# Shaping a nanobody against a cupin domain

The surface this nanobody covers mixes acidic side chains with aromatic and other nonpolar patches. It belongs to an (S)-ureidoglycine aminohydrolase cupin domain-containing protein from Actinomycetes.

Target sequence: MSELAAGQGVDASDVALQHTAVEDWQRVTGDPTTASAPLGSLGELEIGLWEMSGGTMRDVEADEFFVVLTGAGVIDFDDPGLPPLQIGPGSVVRLADGMHTTWTITDGPLRKLYLT

Starting nanobody: EVQLVESGGGLVQPGGSLRLSCAASGYRRSFHRMGWYRQAPGKGREFVAAIIGESFKYYADSVKGRFTISRDNSKNTVYLQMNSLRAEDTAVYYCAARENKHSQGWYWGQGTQVTVSS

The two are predicted to dock like this:
């Protein structure tokens, strides 16, 4: 996967991604798969694409912004002070390093552009 | 460049203990995931343990209750405390790391030999 050089562009929905099964500790229901690919860096930030198939997985998050491009689902947070977050195309979300989350993808696959 | 250097392997009797260390260099940020894999002669590399973020730990069933992973993020170092060692734990143990959760690649160490024998 080539990263974008200055002046180049791509339609994020057209980038082919290779899915693999989530790890055993991540699987909650179904057989979700994930995929990712970097698109480039800006300073110390990596910008890239991530995608999850239908199902439910748990994860440990890094410091990140993302925007949902396609798909829909819910993010639940282990922190009881954070209500579940409904996400779909156009949703912009901030995650902090160390958050424990559970992602349920109801209209899959969900693809996001991330900055981390 | 990122380098992972394992240490702490050796020869130990069954029931004994060893502590492996893996020091990482060449990366300014904390690795999102660090862990240990092992490979016995003539077998594939198998997962042993991982630590994700600061404190979430995950183990292969074959080592649960006997091995403990930990990390010191100020030194970008991961440890594997191996107790109640058995002959089947004999392998080369590799440190592995991913820089962020969206993984495009793994960094691997050179490995350290652990031999459990009378």

Numbering runs sequentially along each chain, without an antibody scheme. All structures are predicted, and each effect comes from comparing computed interfaces rather than from measurement. Each variant is built on and compared with the running best, initially the starting nanobody, and its replacements carry forward only where stated.

## F56W + S103K

Binder F56 in CDR2 rests against target W25, V60 and H100, while S103 in CDR3 has no steady partner. Does this pair change the predicted hold?

Yes, it loosens. W56 adds contact with target R58 and K103 forms a salt bridge with target E46, so extra contacts alone do not ensure improvement.

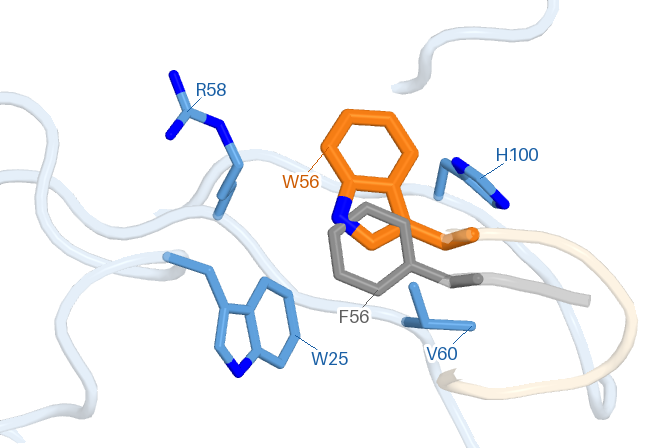
F56W beside target W25, R58, V60 and H100, with the old side chain gray, the new one orange and target residues blue. The close-ups each come from a single predicted structure, whose polar contacts are dashed; a bond that most other predictions lack is treated as absent in the text.

## R98Q + S103H

In CDR3, R98 grazes target E23 and S103 lacks a steady contact. What is the verdict on replacing both?

Neutral: predicted binding is about flat. H103 hydrogen-bonds to target E46 while Q98 loses touch with the target, so small effects may cancel.

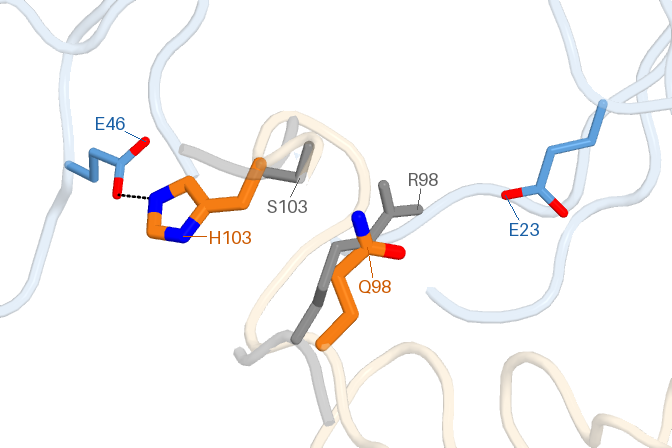
S103H and R98Q with target E23 and E46.

## R29S + I52L

R29 in CDR1 hydrogen-bonds to the backbone of target E44, and I52 in CDR2 lies against target W25 and V60. How does predicted affinity respond?

It falls. The variant cannot be placed reliably, leaving no contacts to show which replacement is responsible.

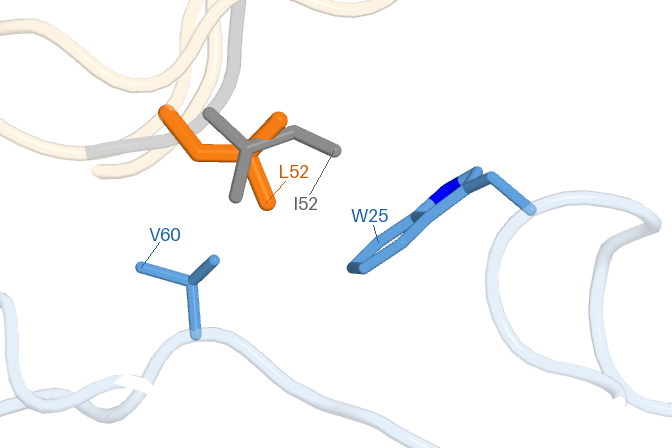
I52L with target W25 and V60.

## R28N + G53S

R28 in CDR1 brushes target E44, as G53 in CDR2 does target V60. Is this pair expected to increase affinity?

No, a decrease is expected. The binding position becomes uncertain, and the faint original contacts do not explain why.

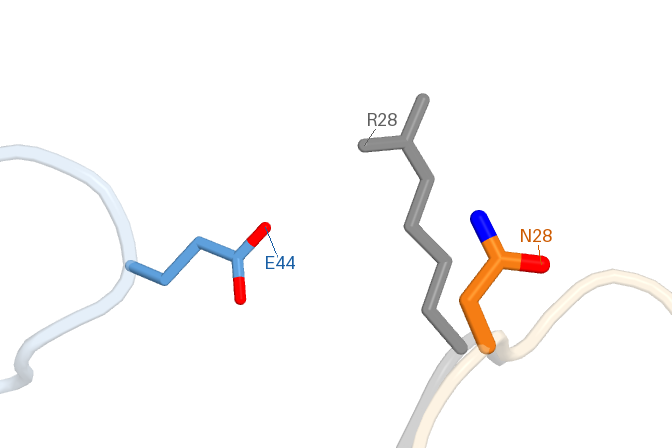
R28N near target E44, with the variant laid onto the earlier design's pose.

## F56M + H102M

Binder F56 covers target W25, V60 and H100. H102 in CDR3 sits against target W50 and Y114 and hydrogen-bonds to E64 and, through its own backbone, S36. Are two methionines enhancing, neutral or detrimental?

Strongly detrimental to predicted affinity. No dependable pose emerges. Flexible chains may be poor substitutes for flat rings at either site or both.

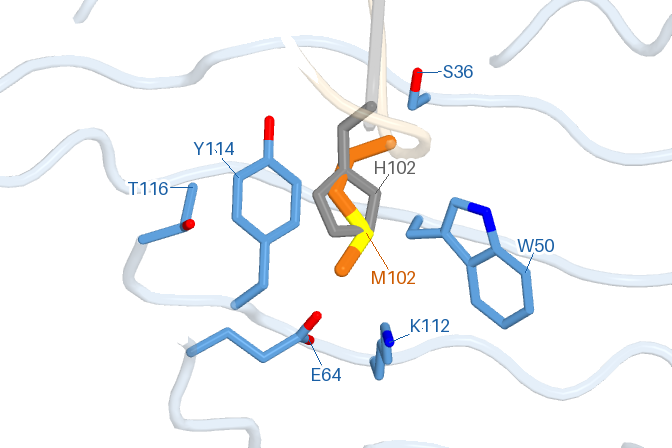
H102M among target S36, W50, E64 and Y114.

## R33Q

R33 in CDR1 forms a salt bridge with target E23. With glutamine here, does the binder hold on any differently?

Yes, it is predicted to hold better, and this variant becomes the running best. Q33 hydrogen-bonds to target E23 and leans on W25. Binder Q104 gains a hydrogen bond to the backbone of target Q18, and binder W106 meets target E23. The shorter, neutral side chain may let its neighbours settle closer while preserving a polar link.

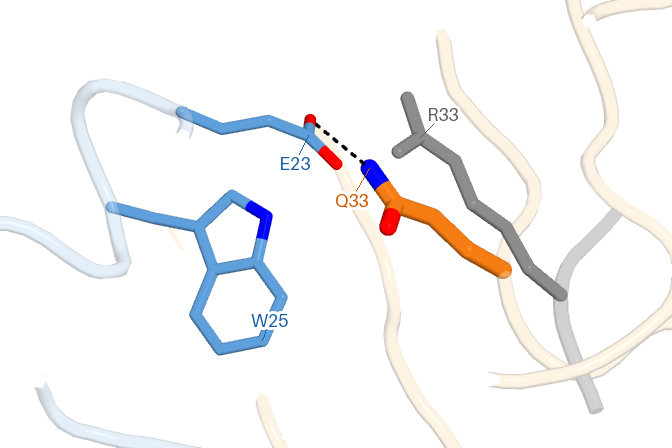
R33Q with target E23 and W25.

## I52V + W106R

Binder I52 touches target W25 and V60, and W106 in CDR3 rests on target E23. What verdict does this pair earn?

Favourable: predicted binding goes up, and both replacements join the running best. V52 keeps both partners, and R106 makes a salt bridge with target E23. Binder Q33 adds a hydrogen bond to target W25, and framework F47 reaches target D24. Charge pairing and a closer fit around valine may both help, but their shares cannot be separated.

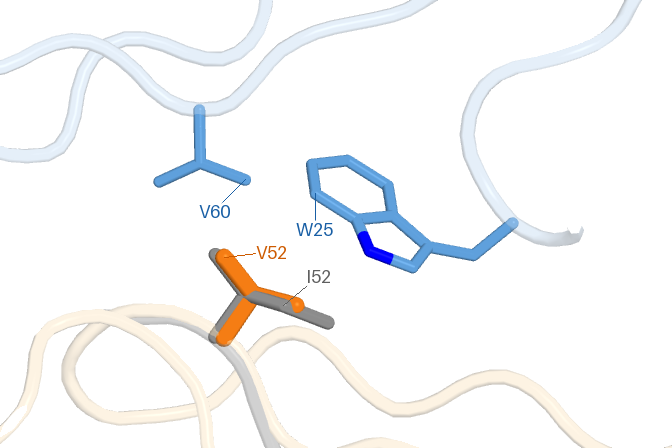
I52V with target W25 and V60.

## V52I + N100I

Binder V52 contacts target W25 and V60, while N100 in CDR3 now has no steady partner. What happens to predicted affinity with isoleucine at both?

It falls sharply. I52 keeps the same partners, and I100 only skims target E46. Extra bulk at 52 or a nonpolar group beside an acid could be responsible.

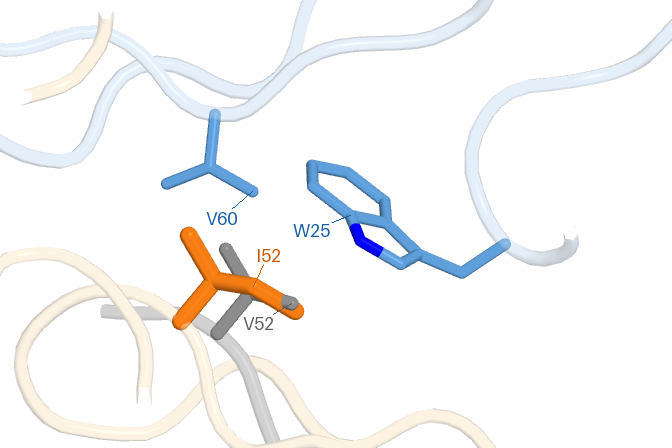
V52I with target W25 and V60.

## Y58R

Binder Y58 in CDR2 lies against target W25. Should arginine raise affinity?

No, a large decrease is expected. The arginine still touches target W25, but binder Q33 loses its contacts with that residue, and binder E54 approaches the like-charged target D97. Despite new hydrogen bonds from binder R29, losing the ring seems to shift the nanobody unfavourably.

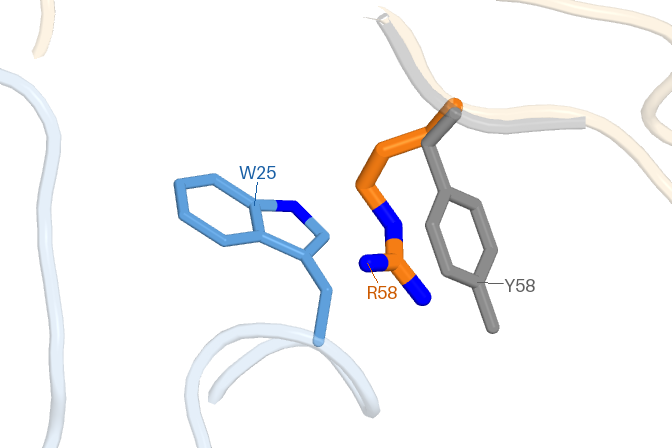
Y58R beside target W25, with the old binder laid onto the new pose.

## Y58Q + Q104N

Binder Y58 meets target W25, and Q104 in CDR3 hydrogen-bonds to the backbone of target Q18. Do these replacements enhance, preserve or harm modelled affinity?

They harm it greatly. Q58 stays against target W25, while N104 trades the hydrogen bond for contact with target A35. Binder Q33 and F47 also lose contacts. The missing ring, the shorter reach at 104, or both may be the cause.

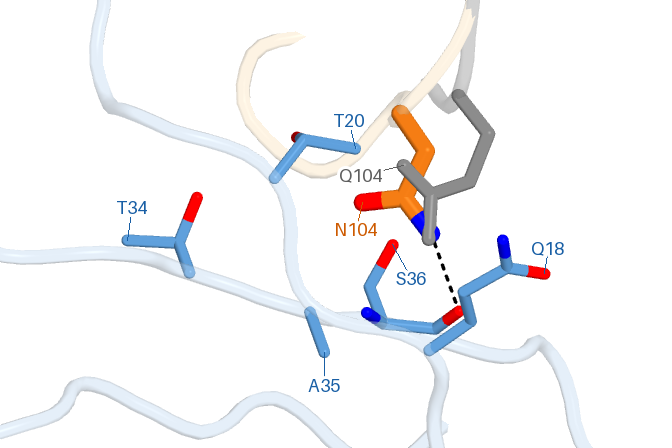
Q104N near target Q18, T20 and A35.

## Q33F + Q104R

Binder Q33 hydrogen-bonds to target E23 and W25, and binder Q104 to the backbone of target Q18. Does swapping both alter the grip?

Yes, the predicted grip weakens. R104 retains the backbone bond, but F33 merely rests on target W25. Phenylalanine cannot supply glutamine's side-chain hydrogen bonds, a plausible source of the loss.

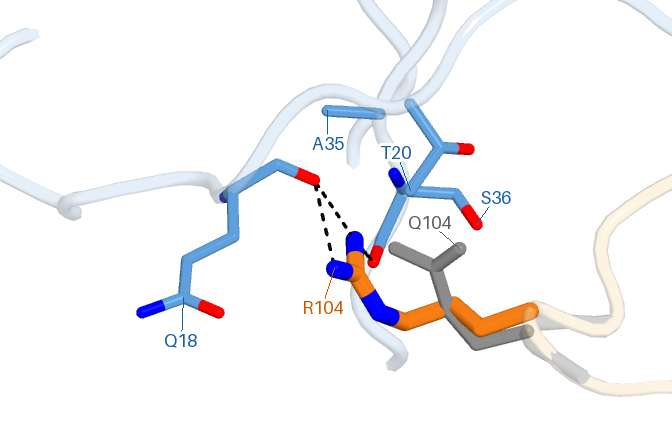
Q104R near target Q18, T20 and A35.

## V52L + Y58W

Binder V52 and Y58 both touch target W25, and V52 also meets target V60. How should we judge enlarging both?

Very unfavourably: computed binding drops far. Those contacts persist and W58 reaches target R58, but binder Q33 loses its hydrogen bond to target W25, and binder K101 its salt bridge to target E64. The added bulk may push these partners apart.

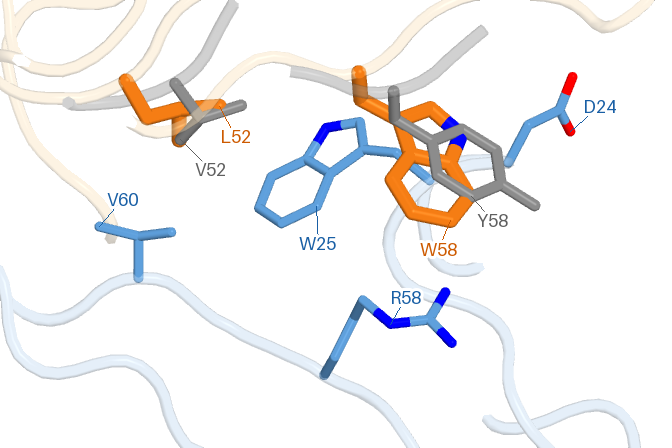
Y58W and V52L with target D24, W25, R58 and V60.

## V52R + R98Y

Binder V52 sits on target W25 and V60, and binder R98 now forms a salt bridge with target E23. Which way does predicted affinity move?

Steeply down, with no trustworthy pose. Placing a long, charged chain on a nonpolar patch and removing a salt bridge are both likely costs.

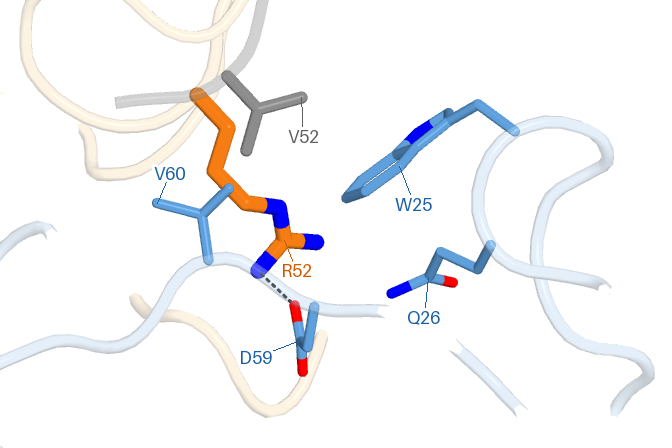
V52R near target W25, Q26, D59 and V60.

## F56L

Binder F56 spans target W25, R58, V60 and H100. Is leucine expected to improve affinity?

No, a large loss is expected. Of those four, L56 reaches only V60 and H100. This lone replacement suggests that the site needs the breadth of a ring as well as nonpolar character.

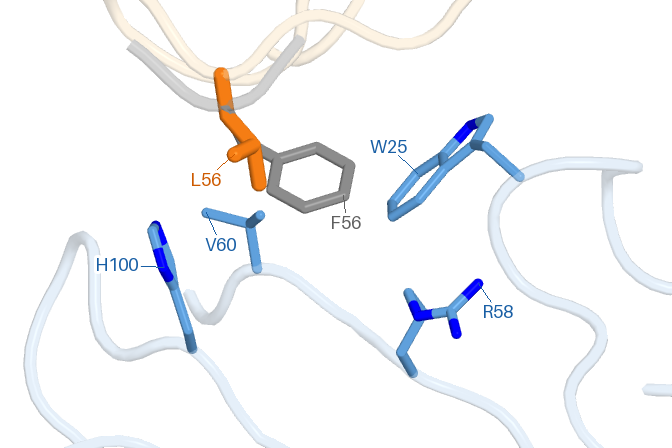
F56L with target W25, R58, V60 and H100.

## G53L + Y58F

Binder G53 scarcely reaches target V60, and binder Y58 leans on target W25. How would you classify this pair's effect?

Detrimental to predicted affinity. Both new side chains contact target V60 and F58 keeps target W25, but binder H32 loses its packing against V60 and binder F56 against W25. The new contacts may simply displace established ones.

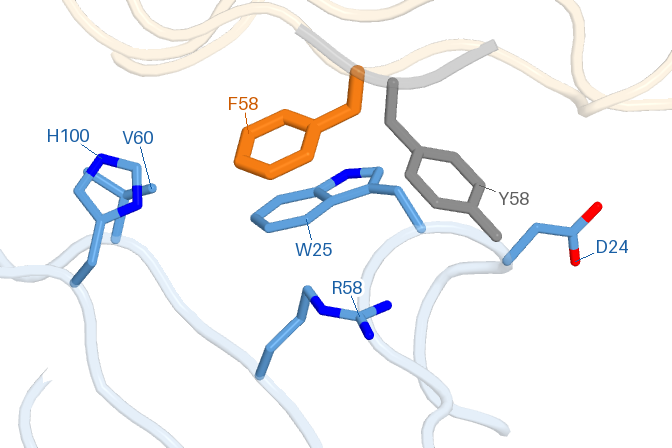
Y58F near target D24, W25 and V60.

## H32Y + H102Y

H32 in CDR1 touches target V60 and hydrogen-bonds to its backbone. Binder H102 engages target S36, W50, E64 and Y114. Do two tyrosines change the hold?

Yes, the modelled hold tightens, and both enter the running best. Each keeps the earlier contacts. Y32 adds a hydrogen bond to target D59, while Y102 adds one to target K112 and packs more widely, out to T116. Longer, hydroxyl-tipped rings appear to fill these sites better, though neither can be credited alone.

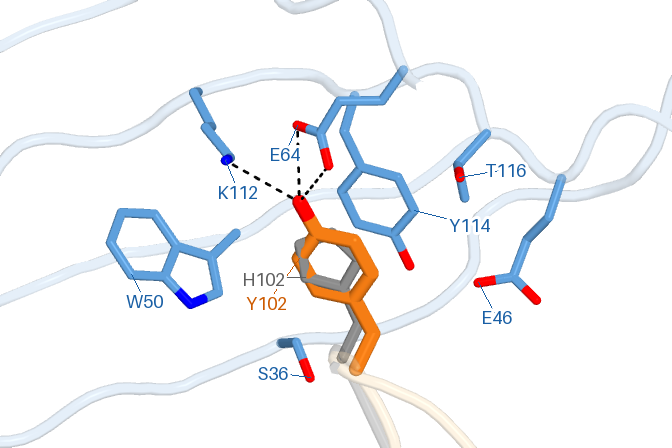
H102Y among target W50, E64, K112, Y114 and T116.

## Y102S + R106F

Binder Y102 nestles among target S36, W50, E64, K112, Y114 and T116, and binder R106 pairs with target E23. What is the verdict here?

Strongly unfavourable: predicted binding plunges. S102 only grazes target E46, and F106 hardly meets target E23. Emptying the tyrosine's pocket and removing the salt bridge probably both contribute.

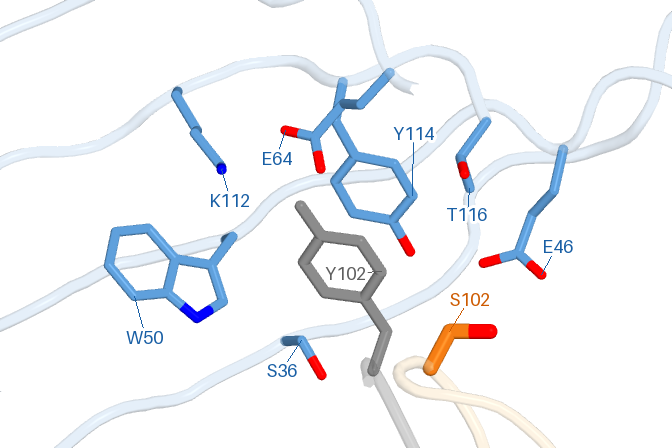
Y102S among target E46, W50, E64 and Y114.

## What this target wants from a binder

The best design overall carries H32Y + R33Q + I52V + H102Y + W106R. Its interface is modelled with confidence, and it is predicted to bind far better than the start.

Final sequence: EVQLVESGGGLVQPGGSLRLSCAASGYRRSFYQMGWYRQAPGKGREFVAAIVGESFKYYADSVKGRFTISRDNSKNTVYLQMNSLRAEDTAVYYCAARENKYSQGRYWGQGTQVTVSS

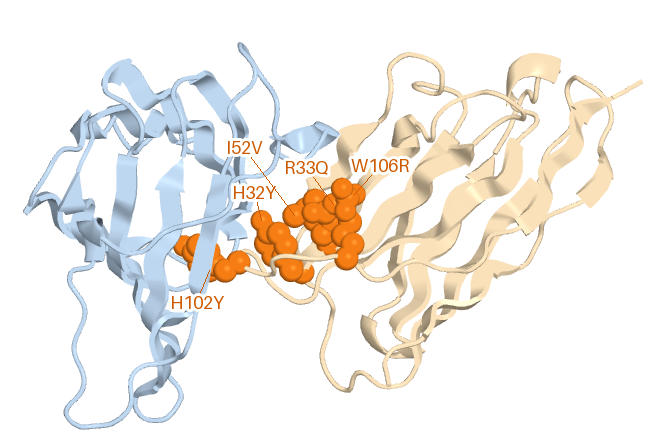
The final complex, with the target pale blue, the binder pale orange and side chains that differ from the start as orange spheres.

On the target's W25 and V60 patch, the predictions favour a compact valine at binder position 52, accompanied by aromatic F56 and Y58. Around target E23, they favour a neutral hydrogen-bonding side chain at binder position 33, the only gain isolated by a single replacement, and positive charges at 98 and 106.

They also favour tyrosines at binder positions 32 and 102, which combine packing with hydrogen bonds, the first beside target D59 and the second in the pocket lined by target W50 and Y114. Binder K101, never varied, complements target D59, E61 and E64.

The predictions argue against extra bulk or charge at binder position 52, losing the rings at 56, 58 or 102, and adding contacts at the expense of existing ones. Much of this evidence comes from paired replacements, so it is firmest for positions 33, 56 and 58, each also changed alone.